# Designing a minibinder against C11orf68

Our target is the human UPF0696 protein C11orf68.

Target sequence: EDGFTAEHLAAEAMAADMDPWLVFDARTTPATELDAWLAKYPPSQVTRYGDPGSPNSEPVGWIAVYGQGYSPNSGDVQGLQAAWEALQTSGRPITPGTLRQLAITHHVLSGKWLMHLAPGFKLDHAWAGIARAVVEGQLQVAKVSPRAKEGGRQVICVYTDDFTDRLGVLEADSAIRAAGIKCLLTYKPDVYTYLGIYRANRWHLCPTLYESRFQLGGSARGSRVLDRANNVELT

Starting binder sequence: GSRELKREVRELILKAWLLIFKAMELADKGDVSEAIQVLREAADLFQEAAKLAQKAGDPEMAIKALEMAAWVLEWIAKLLERQGKPDEAKQAKERAEQIKEKE

Predicted starting complex, target first:
């Protein structure tokens, strides 16, 4: 149903965060075991609720790969939320710069590149490329949604540790492209999620900070990146 | 059976998250009293989900659902303080603390 898409998908993602994850953790697992793990748990076949015939018998919220350098983000989310509430009552203008400063002050700096792919070989191939890039150290951490019972596109999230570090975000985009990914990518800082700021908000904030489009040719970058907040091409 | 109960748990959790998003929208519009009412329903759904998760043999989900209920109740308390209702805010905080102690 038409009113079912954005809000329901967001709720499903939050509920998935609460279920167990299937994780390949390069900090504790040898890289030589990655290919077997990928073959055992292709995202097009791992089911959200443990359907009969799937490789998992229990619900799975996300499939994830952690790189050698992965460190869990321990930013001050409670302090961030409190400062946000105080700011809303202060009368001061709320702008993208306001959110950036709150994120810096409270060390909630993570963000993610997102890609949406239909279930099947292309999704499994893209995920395998991303997972290898994480284990090899070009990326830090990634996750992919399992197959939903009803079907539809699945999402791969590739995290970066600091959305204010533009060069680091662009380097992650380049590493994604080097893994052979040609679809549209969008980048969203986690601070917007923790503050409940989605596409439709009264401050007209844009939670999608960047868009990346594959660019055919000999360019060393391999993509064209647009800054959505300022409508400015960065590449 | 156990599989059916685990599915019901996920349905309750999904409903609770939809109510959270509705409450965020209501609070953004200034409809704070209605947002609080919707959040109370979300907290109740998380607690119901926790009870069913325990019955289904999923104690880790039960703990996570209780943590969400407590988080929602703490949010309710903050909204009540903004409305100048500190006694009601204290009651919501106490309910949240009781839930945390069960962990």
């Amino acid at each position: 149903e038409d009113g079912f898409t954005a809000e329901h998908l967001a709720a499903e993602a939050m509920a998935a965060d609460m279920d167990p994850w299937l994780v390949f953790d390069a900090r504790t697992t040898p890289a030589t075991e990655l290919d077997a793990w990928l073959a055992k748990y292709p995202p097009s076949q791992v089911t959200r609720y443990g359907d009969p015939g799937s490789p998992n018998s229990e619900p799975v919220g996300w499939i994830a790969v952690y790189g050698q350098g992965y460190s869990p983000n321990s930013g001050d989310v409670q302090g961030l939320q409190a400062a946000w509430e105080a700011l809303q009552t202060s009368g001061r203008p709320i702008t993208p710069g306001t959110l950036r400063q709150l994120a810096i002050t409270h060390h909630v700096l993570s963000g993610k590149w997102l890609m949406h792919l239909a279930p099947g070989f292309k999704l499994d191939h893209a995920w395998a490329g991303i997972a290898r890039a994480v284990v090899e150290g070009q990326l830090q951490v990634a996750k992919v949604s399992p197959r939903a019972k009803e079907g539809g596109r699945q999402v791969i999230c590739v995290y970066t540790d600091d959305f204010t570090d533009r060069l680091g975000v662009l380097e992650a985009d380049s590493a994604i492209r080097a893994a052979g990914i040609k679809c549209l990518l969008t980048y969203k800082p986690d601070v917007y999620t923790y503050l409940g700021i989605y596409r439709a908000n009264r401050w007209h904030l844009c939670p999608t900070l960047y868009e990346s489009r594959f660019q055919l040719g000999g360019s060393a970058r391999g993509s064209r990146v647009l800054d959505r907040a300022n409508n400015v091409e960065l590449t | 059976g156990s599989r059916e109960l685990k599915r019901e748990v996920r349905e309750l959790i999904l409903k609770a998250w939809l109510l959270i998003f509705k409450a965020m929208e209501l609070a953004d519009k200034g409809d704070v009293s209605e947002a609080i009412q919707v959040l109370r329903e979300a907290a109740d759904l998380f607690q119901e989900a926790a009870k069913l998760a325990q019955k289904a043999g999923d104690p880790e989900m039960a703990i996570k659902a209780l943590e969400m209920a407590a988080w929602v109740l703490e949010w309710i308390a903050k909204l009540l303080e903004r409305q100048g209702k500190p006694d009601e805010a204290k009651q919501a905080k106490e309910r949240a603390e009781q839930i945390k102690e069960k962990e």

Every structure and binding effect we discuss is computed from models, and none is measured.

## Around the target's M18 and E85

We begin with F46M/K78R. Once these mutations are in the sequence, predicted affinity is higher. Position 46, on the binder's second helix, rests against the target's M18 as either residue. On the third helix, K78 only grazes the target's E85, whereas R78 forms a salt bridge with it and lies against the target's A82. The binder's W71 also gains a hydrogen bond to the target's Q81. Arginine's longer reach is a tempting explanation, but the mutations arrive together, so we cannot divide the credit. This mutant becomes the current lead.

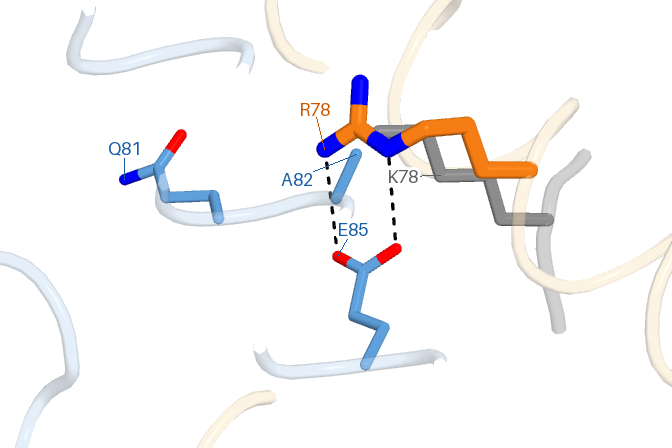
K78R beside the target's Q81, A82 and E85, with the old side chain gray, the new one orange and target residues blue. These views use one predicted model apiece and draw its polar contacts as dashes; the text follows the consensus of the predictions, so the two can differ.

Upon M46F/E74A, the complex is predicted to form as readily as before. Phenylalanine meets the target's M18 just as methionine does, and alanine at 74 gives up only a glancing contact with the target's Q78. The binder's W71 loses hold of the target's Q81, while its R3 finds the target's P52. We keep the current lead.

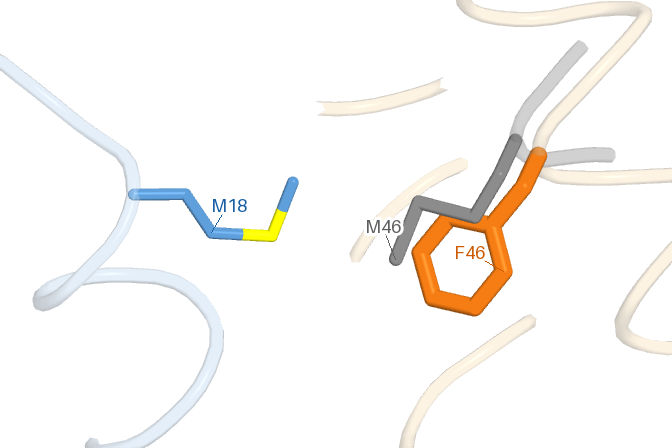
M46F beside the target's M18.

If the binder takes on E11Y/M46F, its engagement with the target is expected to be severely impaired. E11, on the first helix, has no stable partner beforehand, and the mutant cannot be placed reliably on the target, so contacts offer no explanation. Since F46 is tolerated in other designs, suspicion falls on the tyrosine, though it is not tested alone. We drop this pair.

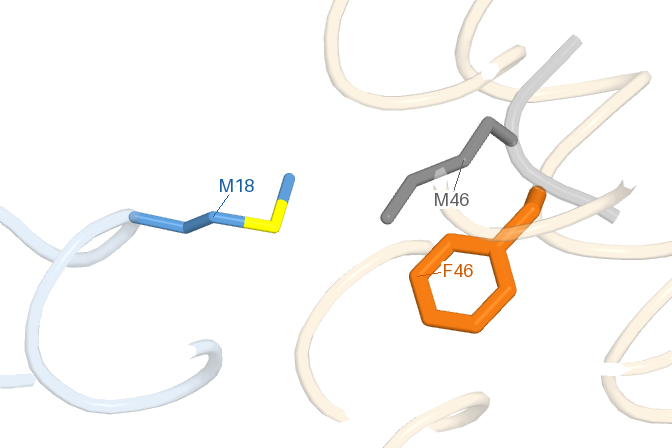
M46F, from E11Y/M46F, with the target's M18.

The predicted consequence of R82M is preserved binding. On the third helix, R82 leans on the target's A86, while methionine merely brushes its E85 and T89. Elsewhere, the binder's R3 and R7 gain salt bridges to the target's D51, and W71 again parts from the target's Q81. These shifts may offset one another, and the current lead stands.

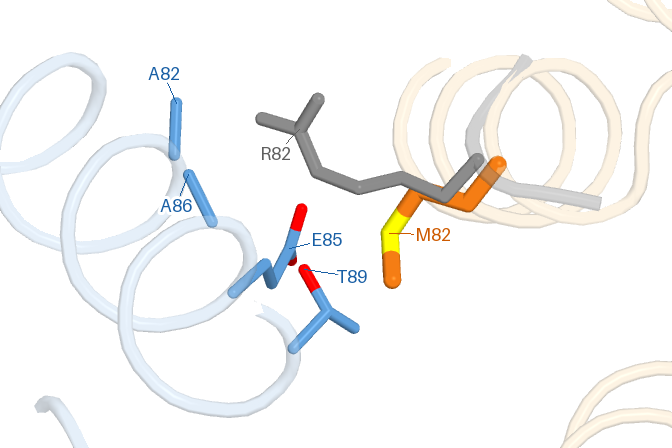
R82M among the target's A82, E85, A86 and T89.

## The target's helix from E7 to M18, and nearby loops

Now for K22R/A65F: predicted binding goes down sharply. Position 22, on the first helix, keeps its backbone hydrogen bond with the target's E7. On the third helix, A65 scarcely reaches the target's M18, but F65 presses against it. Meanwhile the binder's I13, K6 and R10 lose contacts with the target's M18, E58 and Y49, respectively. Perhaps the large ring crowds an occupied site and shifts the first helix, although we cannot clear R22 of blame. Neither mutation is kept.

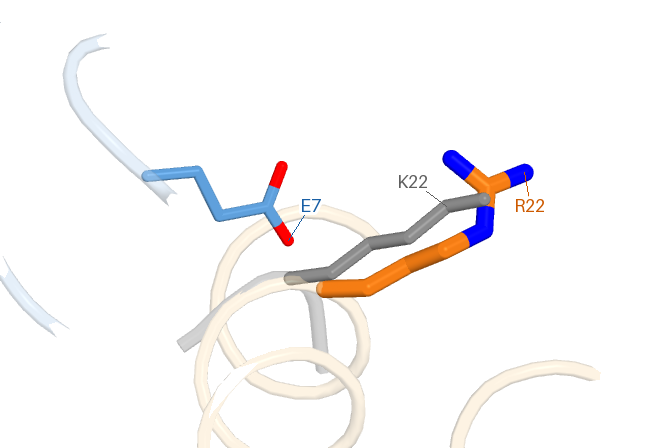
K22R beside the target's E7.

Once K29Q/M46F is in the sequence, computed affinity is slightly higher. Neither lysine nor glutamine at 29 holds on to the target, and position 46 stays against the target's M18. The binder's F21 gains contact with the target's G196, while its R10 comes near the similarly charged target R48. None of this clearly explains the small gain. The mutant becomes the current lead, restoring the original F46.

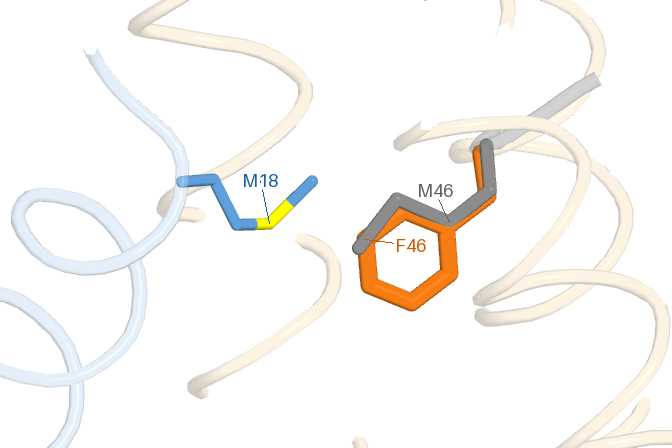
M46F, from K29Q/M46F, with the target's M18.

Upon P59D, the modelled complex forms about as readily. This position on the binder's third helix makes no lasting target contact as proline or aspartate, which fits the lack of effect. We keep the proline.

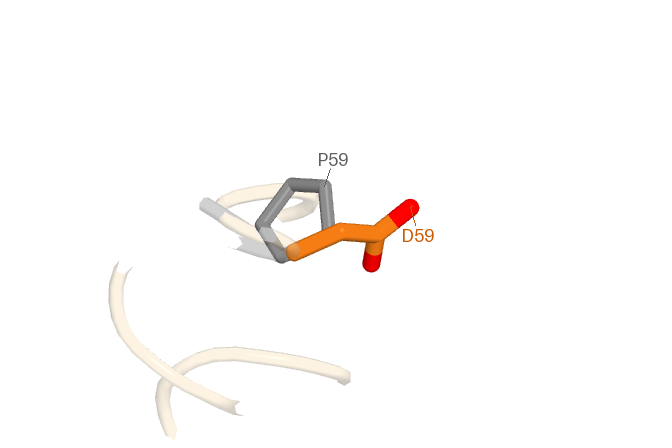
P59D on the binder, with no target residue near enough to draw.

If the binder takes on R10A, its engagement is expected to be preserved. On the first helix, R10 forms a salt bridge with the target's D19 and lies against its Y49 and P59. Alanine keeps that packing and loses the bridge, but also escapes the positive charge of the target's R48. Nearby, the binder's R3 and R7 find hydrogen bonds to the target's backbone, while farther along D28 loses its own bonds. The bridge seems dispensable, perhaps because these changes balance out. The current lead retains R10.

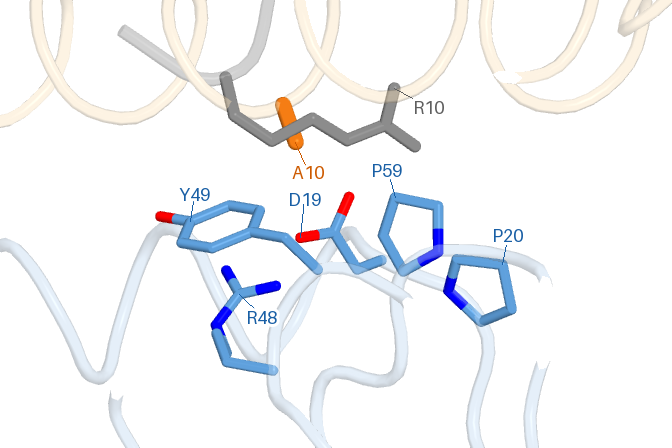
R10A with the target's D19, R48, Y49 and P59.

## The target's Q81, W84 and the stretch from L195 to W203

The computed consequence of D28N/W71M/E103D is essentially unchanged binding. On the first helix, D28 hydrogen-bonds to the target's Q88, has a backbone hydrogen bond with its R202 and rests on its W203. N28 keeps all this and adds bonds to the target's W84 and the backbone of L195 and G196. On the third helix, however, M71 trades tryptophan's bond and packing with the target's Q81 for a faint touch on its Q78. The binder's terminal residue, 103, has no steady partner either way. The richer network brings no net gain here, and the current lead stays.

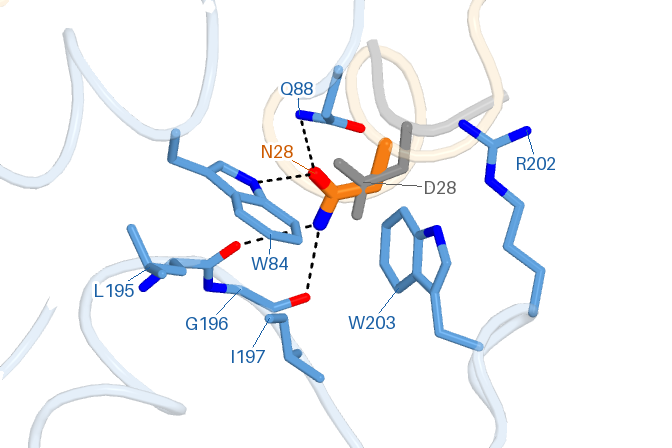
D28N among the target's W84, Q88, L195, G196, R202 and W203.

A note on Q29K/W71F: predicted binding stays put. Position 29 still has no firm contact. F71 continues to lie against the target's Q81, but lacks the ring nitrogen that lets tryptophan donate a hydrogen bond. That suggests the bond contributes little. We carry neither mutation forward.

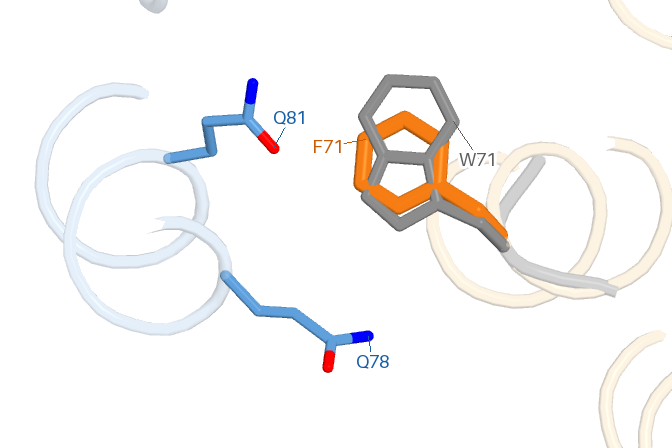
W71F beside the target's Q78 and Q81.

Once D28N/W71M is in the sequence, predicted affinity is higher. N28 again adds bonds to the target's W84 and the backbone of L195 and G196, while M71 only skims the target's Q78. The binder's F21 moves from the target's G196 to T193, and its M24 and L79 settle against the target's G196 and E85, respectively.

Think about the chemistry here. Asparagine can donate hydrogen bonds to backbone carbonyls, which a charged aspartate cannot. That is a plausible source of the gain, but no mutant separates it from W71M. The earlier mutant with this pair differs only by E103D, and the contacts do not explain why it fares less well. D28N/W71M joins the current lead.

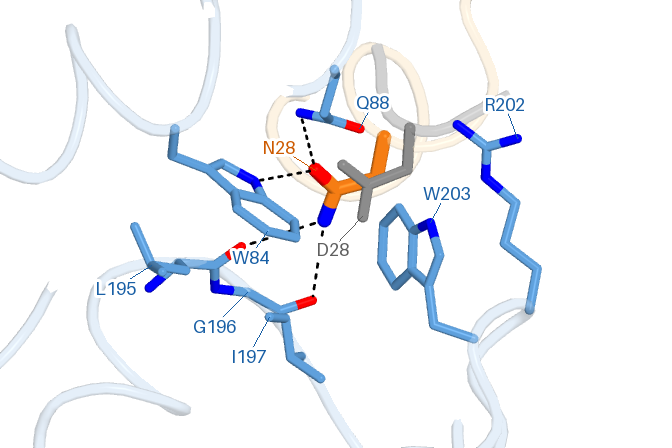
D28N, from D28N/W71M, with the target's W84, Q88, L195, G196, R202 and W203.

## Beside the target's E7, M18 and Q78

If the binder takes on E25K, its engagement is expected to be slightly enhanced. On the first helix, E25 puts a negative charge near the target's E7, which is also negative. K25 hardly touches that residue, so the benefit probably comes from relieving repulsion more than from a new bond. The binder's R82 loses a salt bridge with the target's E85, yet this mutant edges ahead and becomes the current lead.

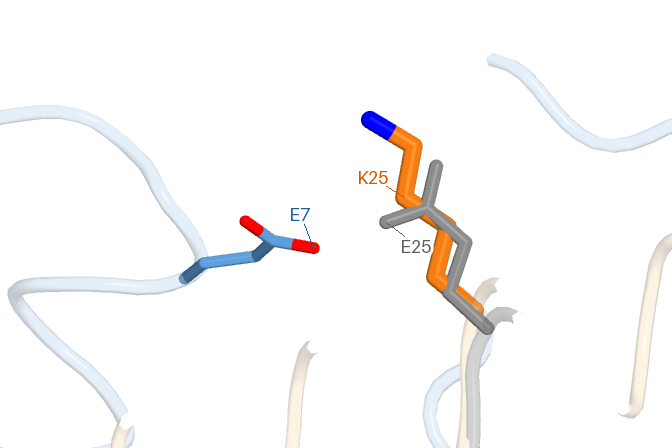
E25K beside the target's E7.

The modelled consequence of K22H is preserved binding. K22 has only a marginal contact with the target's E7 in the current lead, and histidine has no steady one. The binder's K25 now forms a salt bridge with E7, while its F21 loses contact there. This rearrangement brings no clear advantage, so we keep K22.

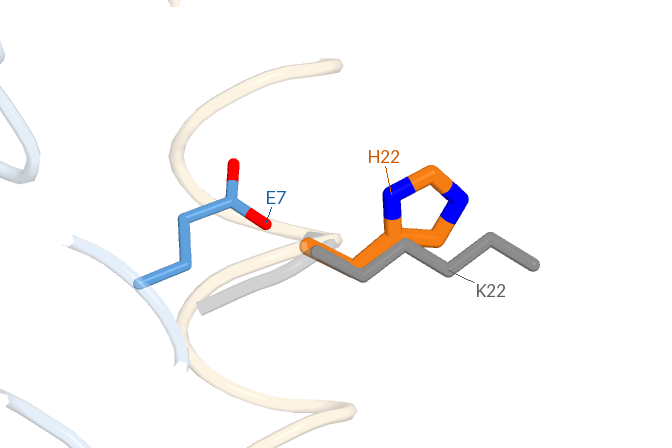
K22H beside the target's E7.

As for M61Y, predicted binding holds level. Both side chains reach from the third helix to the target's M18 and D19, though with tyrosine present the binder's F46 slips away from M18. This position seems to accommodate a ring without profiting from it, and the current lead is unchanged.

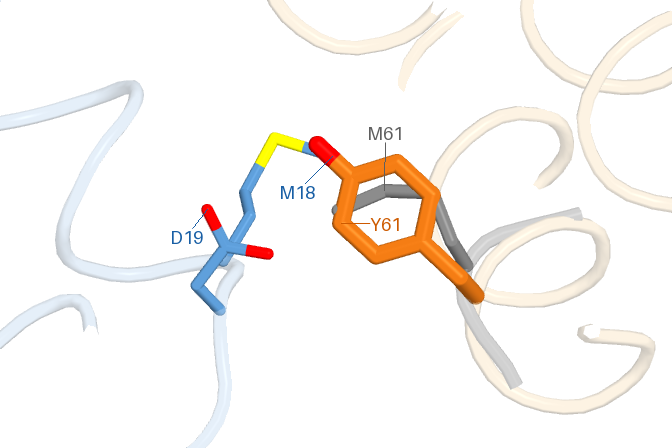
M61Y beside the target's M18 and D19.

Once K25E/Q29K/M71W is in the sequence, computed affinity is lower. E25 brings negative charge back toward the target's E7. K29 just grazes the target's R202, and W71 brushes its Q78 and Q81 without recovering the earlier hydrogen bond. The binder's M24 also loses the target's L195. Renewed repulsion fits what E25K shows, but that effect is slight, so the other mutations may share the cost. We leave all three out.

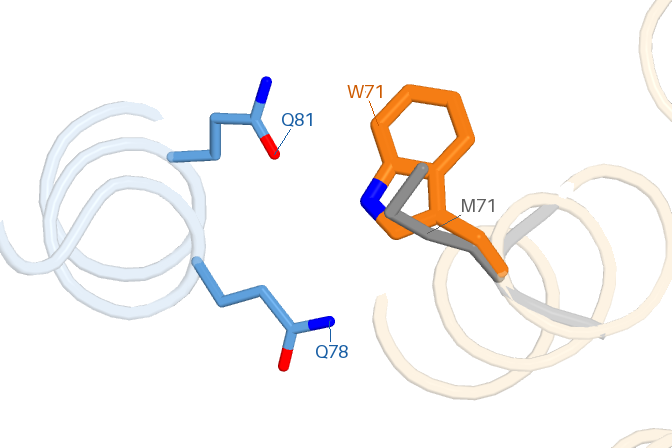
M71W beside the target's Q78 and Q81.

## The interface as a whole

The best design overall is the lead that emerges from E25K. It carries E25K/D28N/K29Q/W71M/K78R relative to the start, and its predicted binding is far better, with a confidently modelled interface.

Final binder sequence: GSRELKREVRELILKAWLLIFKAMKLANQGDVSEAIQVLREAADLFQEAAKLAQKAGDPEMAIKALEMAAMVLEWIARLLERQGKPDEAKQAKERAEQIKEKE

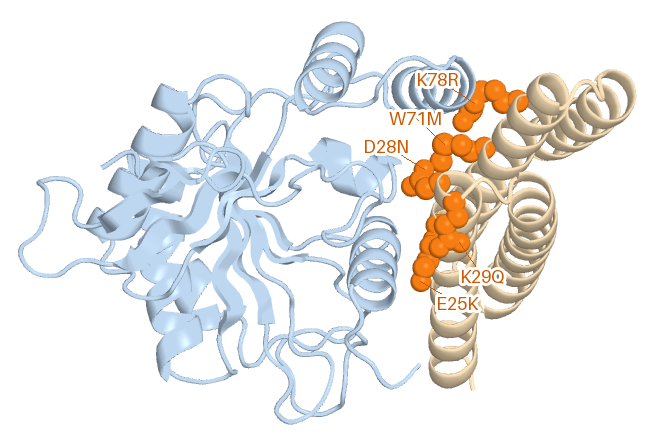
The final complex, with the target pale blue, the binder pale orange and side chains that differ from the start as orange spheres.

So what does this target want? The predictions favor a hydrophobic face on the binder's first helix, where I13, L14, W17, L18 and F21 cover the target's helix from E7 to M18. These residues are never mutated, so their importance is inferred from contacts. The binder's F46, M61, K64 and M68 help surround the target's M18, with methionine tolerated at 46 and tyrosine at 61.

Around that core, the favored binder has asparagine at 28 to bond with the target's W84, Q88 and nearby backbone, together with methionine at 71. It has arginine at 78 to pair with the target's E85. Each of these gains comes from a pair of mutations, whereas the slight preference for lysine at 25 is shown on its own. Binder positions 10, 59 and 82 tolerate the replacements tried.

The predictions argue against a negative charge at binder position 25, facing the target's E7. They also suggest avoiding bulky aromatics at binder positions 11 and 65, where the predicted losses are large but the blame is less certain.